# Side-chain swaps in a nanobody against a Sphingomonas DUF1579 protein

The site addressed here, on a DUF1579 domain-containing protein from Sphingomonas, poses a mixed chemical problem. Its strands carry aromatic and aliphatic side chains alongside acidic ones, and its loops present both nonpolar surface and backbone polar groups. A binder has to cover the greasy parts without stranding a charge or a hydrogen-bonding group. All structures and outcomes below are model predictions, and none has been tested by experiment.

Target sequence: MSADDVRDLSGAWHGIFNYPHSAPPTDFEATINDSAGALVGSITEVDPITGETLTATLDGGRTGTRVHFTKYYEADDENFDTVFYEGQVAEDGLEIHGRWNIPGAWSGSFIMIRAKGAEATIEAGIAQTVR

Starting nanobody (VHH, 119 residues): QVKLQESGGGLVQPGGSLRLSCASSVPISLFYLMGWYRQAPGKQRELVAGISRDGSTNYADSVKGRFTISRDDAKNTVFLQMNSLTTEDTAVYYCNAKRFRGQFEVEYWGQGTQVTVSS

In silico complex, binder last:
Amino acid sequence: MSADDVRDLSGAWHGIFNYPHSAPPTDFEATINDSAGALVGSITEVDPITGETLTATLDGGRTGTRVHFTKYYEADDENFDTVFYEGQVAEDGLEIHGRWNIPGAWSGSFIMIRAKGAEATIEAGIAQTVR
Amino acid sequence: QVKLQESGGGLVQPGGSLRLSCASSVPISLFYLMGWYRQAPGKQRELVAGISRDGSTNYADSVKGRFTISRDDAKNTVFLQMNSLTTEDTAVYYCNAKRFRGQFEVEYWGQGTQVTVSS
Repeated sequence: MSADDVRDLSGAWHGIFNYPHSAPPTDFEATINDSAGALVGSITEVDPITGETLTATLDGGRTGTRVHFTKYYEADDENFDTVFYEGQVAEDGLEIHGRWNIPGAWSGSFIMIRAKGAEATIEAGIAQTVR
Repeated sequence: QVKLQESGGGLVQPGGSLRLSCASSVPISLFYLMGWYRQAPGKQRELVAGISRDGSTNYADSVKGRFTISRDDAKNTVFLQMNSLTTEDTAVYYCNAKRFRGQFEVEYWGQGTQVTVSS
């Protein structure tokens, strides 16, 4: 398989993003379609206080190991702020890690792992984010 | 659905003490910041004290050394110990909490508790 085949991001992903404050990180699920580096997809997260499912769409690009996408929450309030993500695909194509940013507001880090390796990689990623 | 309930306000003589409590209907570990604000008649609401999820605190200059904020996660409660009270401390005291809903901030307020410092 070529390196580009390994870095095709299509499929299901488990992820975690954290906050600049001491707030607990948020788990999310993503589904990505990667058409020759053009990314589209969806994200779901659960609000731990209300149990509400929050949904978002994403679009962006991948060039080699570099990934960038914009996340658009489908919230029902009037604020349609977007979140910018930048990251790198790991050499094995099973992980994406990087940072998210809302300009003028907040930023943090994130990781994403593919479903088959998800449990082991999430455990390792959680241990690493403590450092 | 999130509710913050203040208690412990009342009438006290100058030099006295009061302890305010703010009970949360959800675990306070879900808020990254909680605190106390106050509003005296004819004045704007002002921060009195804040406490982060990690236990870091901050205080308004006017209350430093006299007031102590603390948290008890097991009781889902934040406290404000107010010592050496003066008439300048007379106000309605409000509990405030901030959390993230996804990557957005949300803020909650209690209904307030009256503190009156009077001879």

Residues are numbered sequentially along each chain, not by an antibody scheme. Each round applies one or more swaps to the parent, the best design up to that point.

## Round 1: Y32H and R101I

In the starting binder, Y32 of CDR1 rests against target H21 and A23, while R101 of CDR3 forms salt bridges with target E52 and D77 and lies against L54. Introduced into the parent, Y32H and R101I produce a predicted loss in binding.

H32 only grazes target H21, and I101 meets target F80 but cannot pair with the acids. Binder R53 also leaves target S22 and P24. The lost salt bridges are a plausible cause, though neither swap is tested alone.

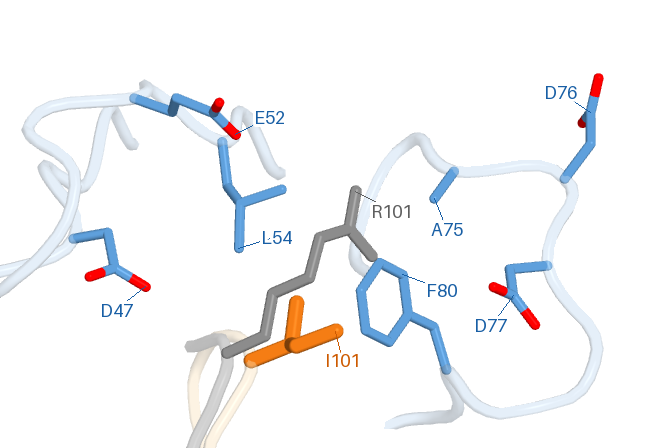
R101I near target D47, E52, L54, D77 and F80, with the old side chain in gray, the new one in orange and target residues in blue. These views use one predicted model apiece and draw its polar contacts as dashes; the text counts only contacts that most of the models share.

## Round 2: D54M and F104W

Binder D54, in CDR2, skims target S22, and F104, in CDR3, lies against target Y73 and D81. The binder bearing D54M and F104W is predicted to stick less well than the parent.

M54 remains marginal. W104 additionally reaches target F80 and I102 and hydrogen-bonds to the backbone of D81. These richer contacts do not explain the decline.

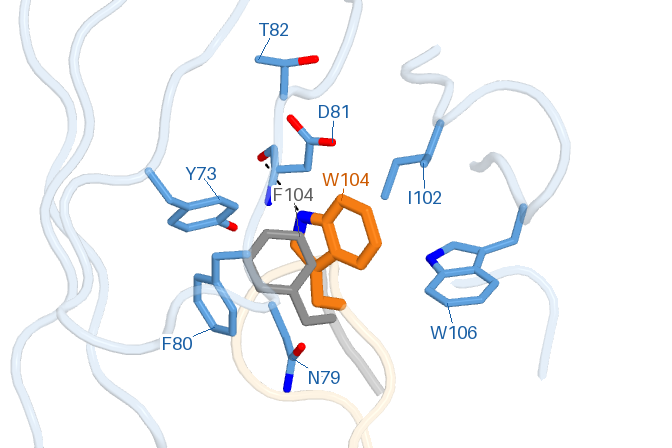
F104W with target Y73, F80, D81 and I102.

## Round 3: Q103Y and F104K

Binder Q103 sits in a pocket lined by target F17, Y73, V83 and W100, hydrogen-bonding to K71, Y73 and Y85. Its neighbor F104 touches target Y73 and D81. The binder is altered by Q103Y and F104K. Its predicted grip is thereby tightened, and this design becomes the parent.

Y103 keeps the hydrogen bonds to target K71 and Y85 and adds contact with I102, while K104 only brushes target E78 and N79. A ring may suit the aromatic pocket, and a lysine may suit the acidic surroundings, but the credit cannot be divided.

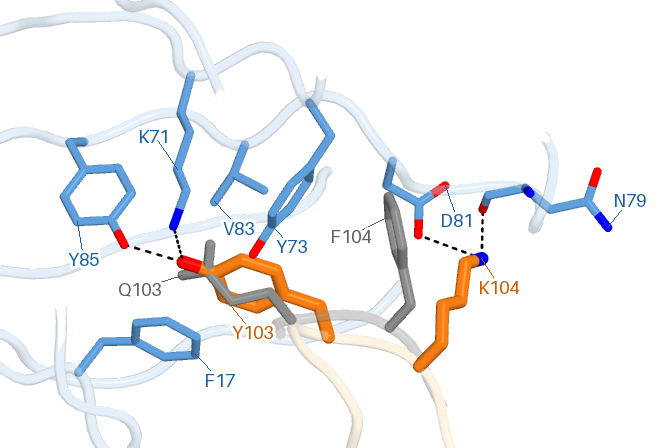
Q103Y and F104K with target F17, K71, Y73, N79, V83 and Y85.

## Round 4: R53K, G102N and K104G

Binder R53, in CDR2, lies along target S22, A23 and P24 and hydrogen-bonds to the S22 backbone. The backbone of binder G102 bonds to target Y19, and K104 is peripheral. Together, R53K, G102N and K104G produce a large predicted loss in binding.

The complex cannot be modelled with confidence, so no new contacts can be described. Moving a glycine within CDR3 could change the shapes open to the loop, but this is conjecture.

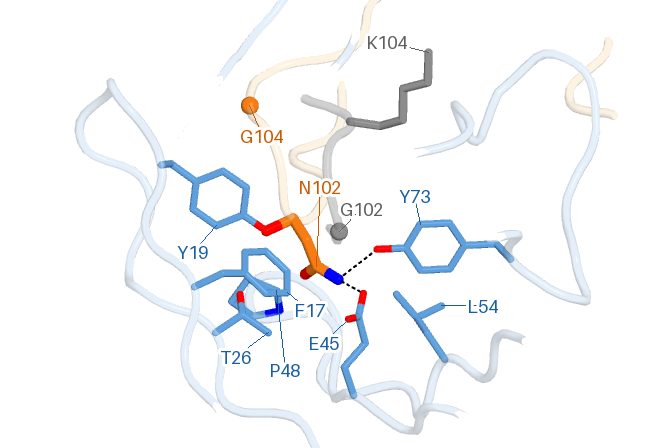
G102N and K104G with target F17, Y19, E45, L54 and Y73.

## Round 5: R99Y

Binder R99, in CDR3, forms a salt bridge with target D47 and touches I49. The binder bearing R99Y is predicted to stick about as well as the parent, which is retained.

Y99 hydrogen-bonds to target D47 and lies across D47, P48 and I49. Binder F31 and Y108 also meet target I49. Broader nonpolar contact seems to offset the lost charge pair.

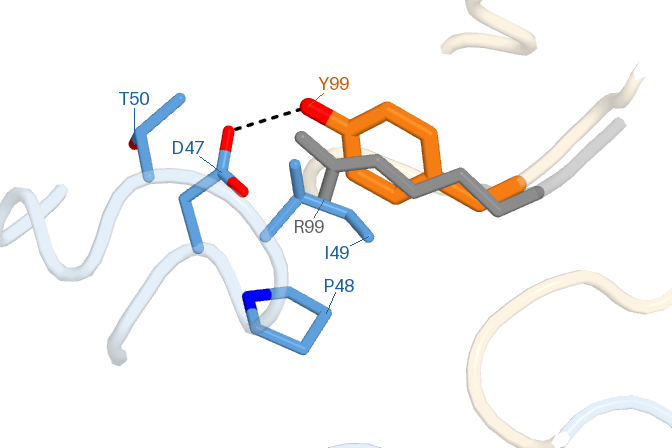
R99Y with target D47, P48, I49 and T50.

## Round 6: Y103G

Binder Y103 fills the pocket of target F17, Y73, V83, W100 and I102 and bonds to K71 and Y85. The binder is altered by Y103G. Its predicted grip stays about as it was, and the parent is kept.

The side-chain contacts vanish, and G103 takes over the backbone hydrogen bond to target Y19 from binder G102. The contacts do not explain why losing the ring costs so little, although a more flexible loop may compensate. Filling this pocket is apparently not essential.

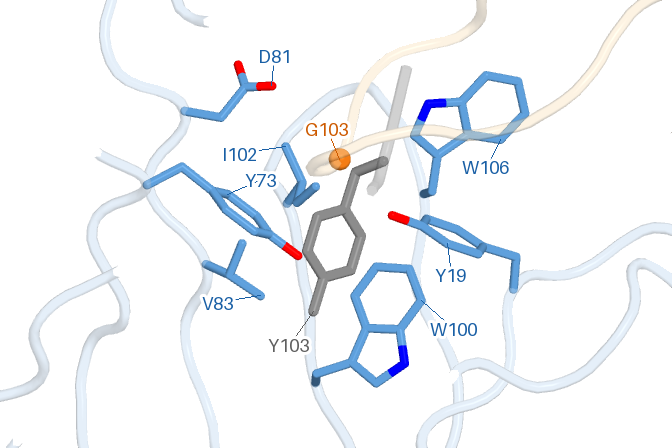
Y103G with target Y19, Y73, V83, W100 and I102.

## Round 7: F100Y

Binder F100, in CDR3, nestles against target Y19, H21, A23 and W106. Introduced into the parent, F100Y produces a predicted gain in binding and is carried forward.

Y100 keeps all these contacts and adds a hydrogen bond to target H21. Because the swap is made alone, the gain can be assigned to it. The hydroxyl probably supplies a partner for the histidine without disturbing the fit of the ring.

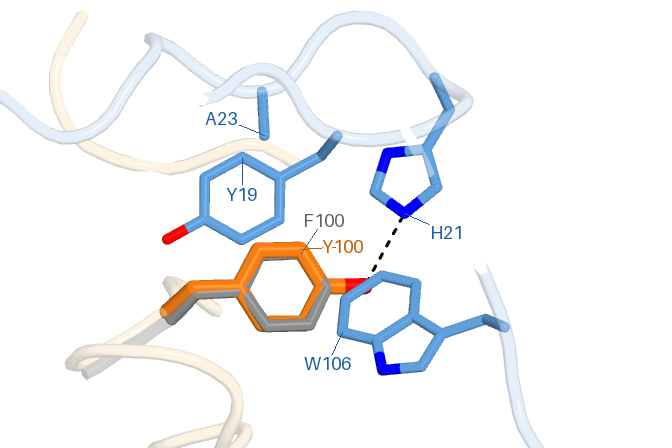
F100Y with target Y19, H21, A23 and W106.

## Round 8: L30V and R99L

Binder L30, in CDR1, and R99 both touch target I49, and R99 also pairs with D47. The binder bearing L30V and R99L is predicted to stick far less well than the parent.

V30 loses target I49 and scarcely reaches P48. L99 keeps I49 but, unlike arginine or tyrosine, offers D47 no polar partner. Binder V26 also parts from target I49. Thinner coverage of this loop and the unpartnered acid may both contribute.

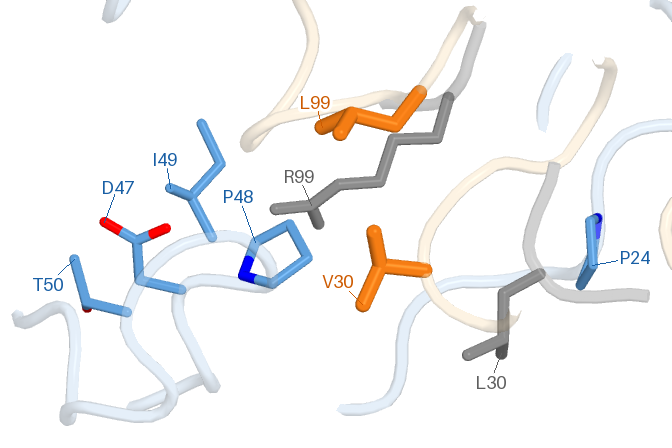
R99L and L30V with target D47, P48 and I49.

## Round 9: L30Y, R53I and Y100F

Binder L30 touches target I49, R53 bonds to the backbone of target S22, and Y100 bonds to target H21. The binder is altered by L30Y, R53I and Y100F. Its predicted grip is thereby greatly loosened.

Y30 covers target P48 and I49. I53 and F100 stay against the target, but both hydrogen bonds are gone. Reversing the gain of round 7 probably explains part of the loss, and the shares of the other swaps are unknown.

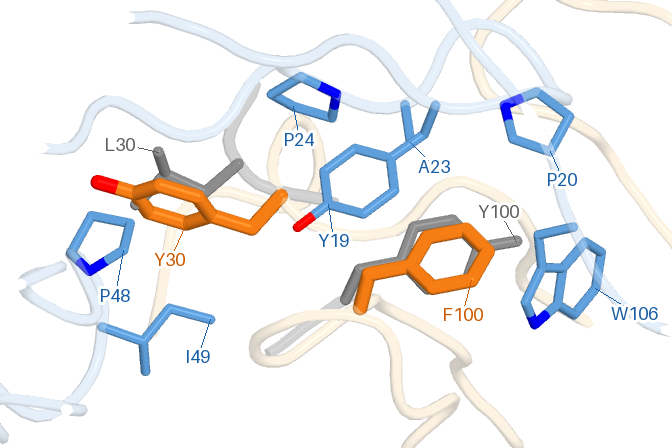
Y100F and L30Y with target Y19, A23, P48, I49 and W106.

## Round 10: Y32S, D54A and G102R

Binder Y32 lies against target H21 and A23, D54 touches target S22, and G102 bonds to target Y19. In the parent, Y32S, D54A and G102R produce a predicted loss in binding.

S32 retains only target A23, and the backbone of A54 bonds to target S22. R102 reaches target L54 and Y73 and forms a salt bridge with D81, while the Y19 bond passes to binder Y103. Binder V2 and V26 lose target I49. The new charge pair may come at the cost of a shifted fit.

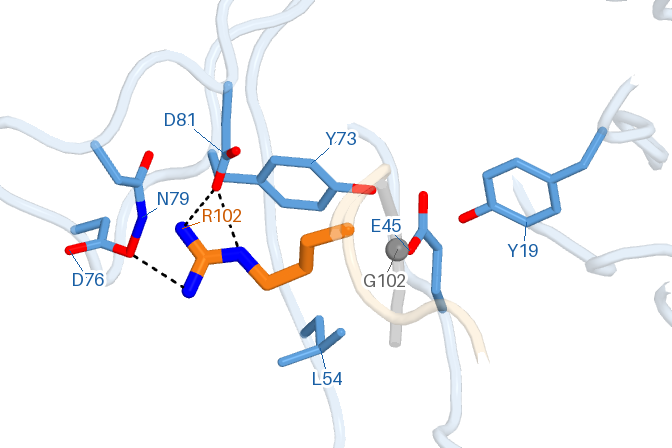
G102R with target Y19, L54, Y73 and D81.

## Round 11: Y32N and Y100I

Binder Y32 and Y100 both contact target H21 and A23, and Y100 also meets Y19 and W106. The binder bearing Y32N and Y100I is predicted to stick much more weakly than the parent.

N32 touches target A23 and makes a backbone hydrogen bond with S22, while I100 keeps only target Y19 and W106. Neither engages H21, and binder R101 loses its salt bridge to target E52. Removing both rings from around the histidine is a likely cause.

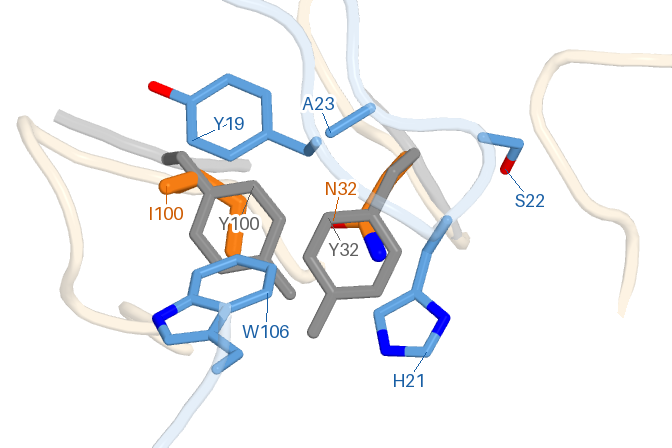
Y100I and Y32N with target Y19, H21, S22, A23 and W106.

## Round 12: R99K, R101E and Y103L

Binder R99 pairs with target D47 and touches I49, R101 pairs with target E52 beside L54, and Y103 occupies the aromatic pocket. The binder is altered by R99K, R101E and Y103L. Its predicted grip is thereby sharply loosened.

K99 keeps its salt bridge but loses target I49, and L103 still sits in the pocket. E101 makes only glancing contact with target L54 and F80. Since position 103 tolerates even glycine, the main suspect is the negative charge placed among the target's acids.

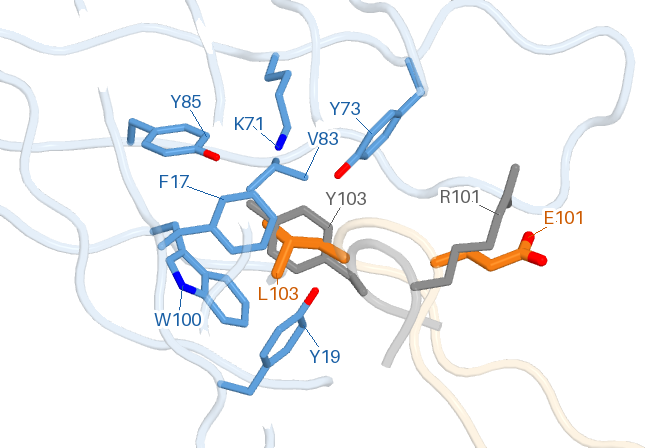
Y103L and R101E with target F17, Y19, Y73, V83 and W100.

## Round 13: F31L and D54Y

Binder F31, in CDR1, grazes target I49, and D54 touches target S22. Introduced together, F31L and D54Y produce a predicted loss in binding.

L31 and Y54 make much the same contacts as the residues they replace. Binder V26 loses target I49, however, and R53 loses some contact with target S22. The effect may be indirect, through the positioning of neighbors.

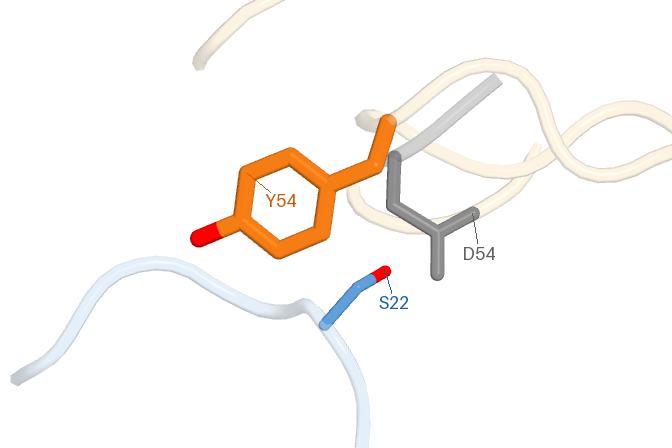
D54Y with target S22.

## Round 14: V26S

Binder V26, in CDR1, leans on target I49. The binder bearing V26S is predicted to stick about as well as the parent, and the swap is not kept.

S26 still touches target I49, which suggests that this contact does not need a nonpolar side chain. Binder R53 loses its hydrogen bond to the target S22 backbone with no evident penalty.

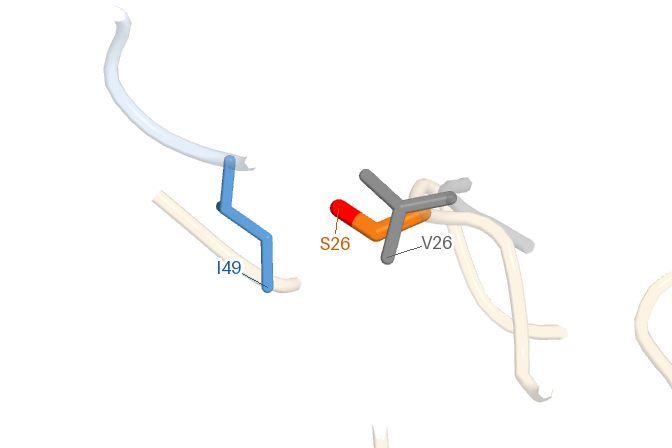
V26S with target I49.

## Round 15: R99Y

In the current parent, which carries Y100, R99 still pairs with target D47 and touches I49. The binder is altered by R99Y. Its predicted grip is essentially unchanged, and the parent stands.

As in round 5, Y99 bonds to target D47 and covers P48 and I49, and binder F31 closes on target I49. The exchange of charge for surface again looks even.

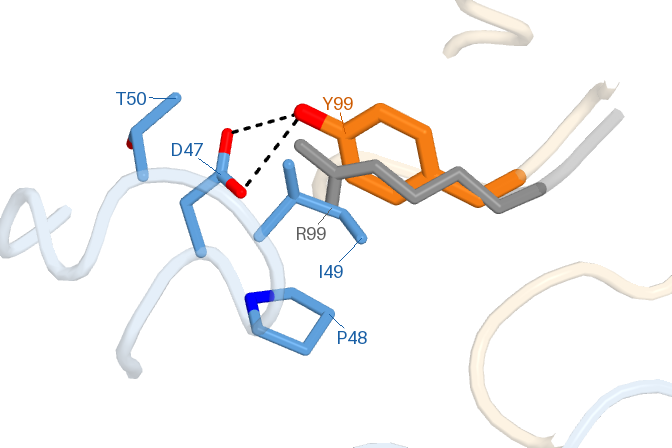
R99Y with target D47, P48, I49 and T50.

## Round 16: L30P, R99Y and Y103F

Binder L30 and R99 flank target I49, with R99 paired to D47, and Y103 bonds to target K71 and Y85 from the pocket. Introduced into the parent, L30P, R99Y and Y103F produce a predicted gain in binding, and all are carried forward.

P30 and Y99 both cover target P48 and I49, and Y99 bonds to D47. F103 gives up the hydroxyl's bonds but adds target W106, while binder R101 gains contact with target D47 and E78. R99Y alone is neutral, so the gain probably involves another swap or the combination. Proline may steady CDR1, and phenylalanine may suit the largely nonpolar pocket.

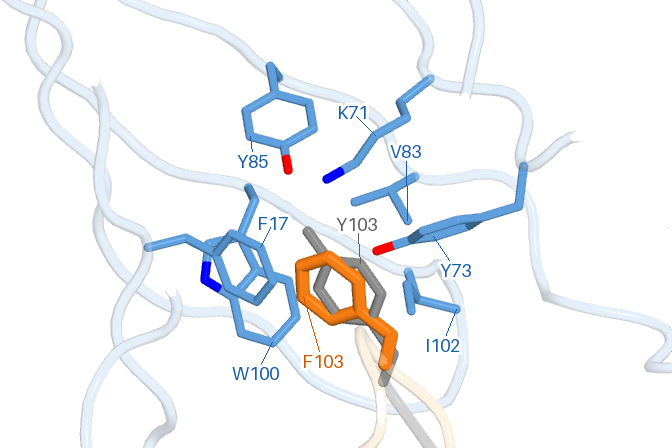
Y103F with target F17, K71, Y73, V83, Y85, W100 and I102.

## Round 17: F31L

Binder F31 now rests against target I49. The binder bearing F31L is predicted to stick less well than the parent.

L31 still touches target I49, but binder R101 loses contact with target E78. The contacts explain little, though the ring may help to support CDR3. This isolated result suggests that F31L also contributes to the loss in round 13.

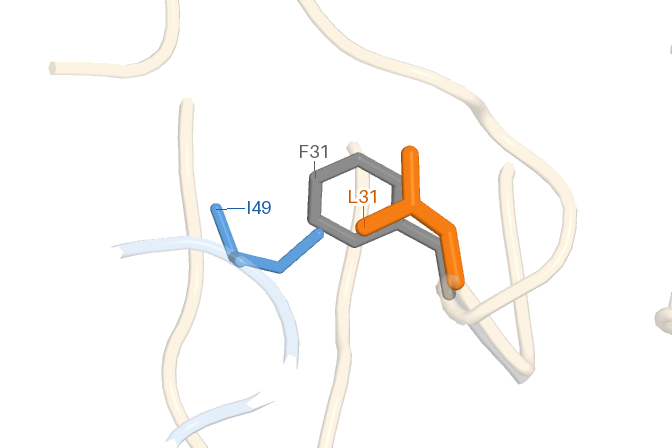
F31L with target I49.

## Round 18: D54R and G102D

Binder D54 touches target S22, and G102 makes its backbone bond to target Y19. The binder is altered by D54R and G102D. Its predicted grip is thereby greatly loosened.

R54 hardly reaches target S22. D102 meets target Y73, the Y19 bond shifts to binder F103, and R101 withdraws from target E78 and F80. A side chain at 102 may displace the loop, and a carboxylate is probably unwelcome on this acidic surface.

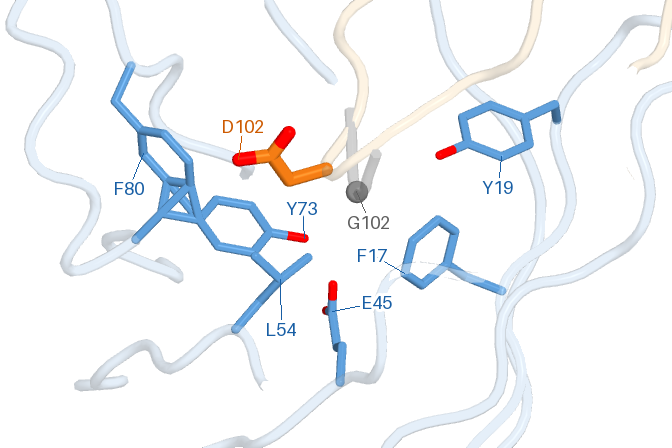
G102D with target Y19, E45, L54, Y73 and F80.

## The best design

The round 16 design is the best overall, differing from the start by L30P, R99Y, F100Y, Q103F and F104K. It is predicted to bind far better than the starting nanobody, and its interface is modelled with confidence.

Final sequence: QVKLQESGGGLVQPGGSLRLSCASSVPISPFYLMGWYRQAPGKQRELVAGISRDGSTNYADSVKGRFTISRDDAKNTVFLQMNSLTTEDTAVYYCNAKYYRGFKEVEYWGQGTQVTVSS

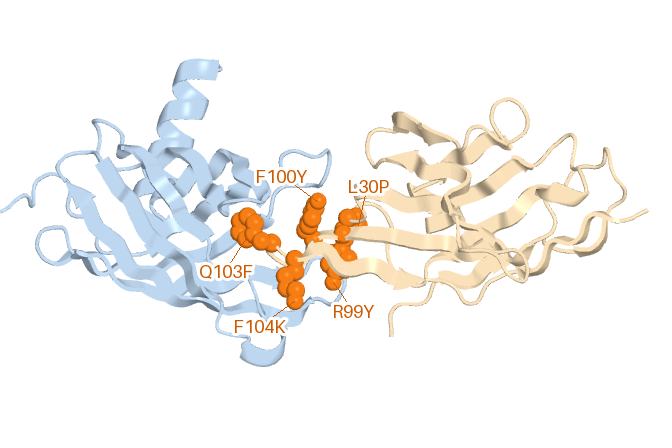
The whole final complex, with the target in pale blue, the binder in pale orange and the side chains that differ from the start as orange spheres.

## What this target wants from a binder

The predictions favor an interface carried by CDR3 and supported by CDR1. The clearest preference is for tyrosine at binder position 100, with its ring against target Y19 and W106 and a hydrogen bond to H21. Arginine at 101 suits the acids, pairing with target D47, E52 and E78 in the best design. Glycine is favored at 102, where the backbone bonds to target Y19. Phenylalanine at 103 fits the aromatic pocket, although the neutral glycine swap suggests that occupancy is optional. Lysine at 104 bonds to the backbone of target E78 and touches F80.

Around target P48 and I49, the predictions favor binder P30 and F31, together with an arginine or tyrosine at 99 that can also engage target D47. Binder position 26 tolerates serine.

The changes to avoid are leucine at binder 31 and loss of the tyrosine at 100. Acids at 101 or 102 also look unfavorable, and every design that replaces binder Y32, R53, D54, R101 or G102 is predicted to bind worse, although those swaps always come with others. Added contacts alone are an unreliable guide to predicted binding at this site.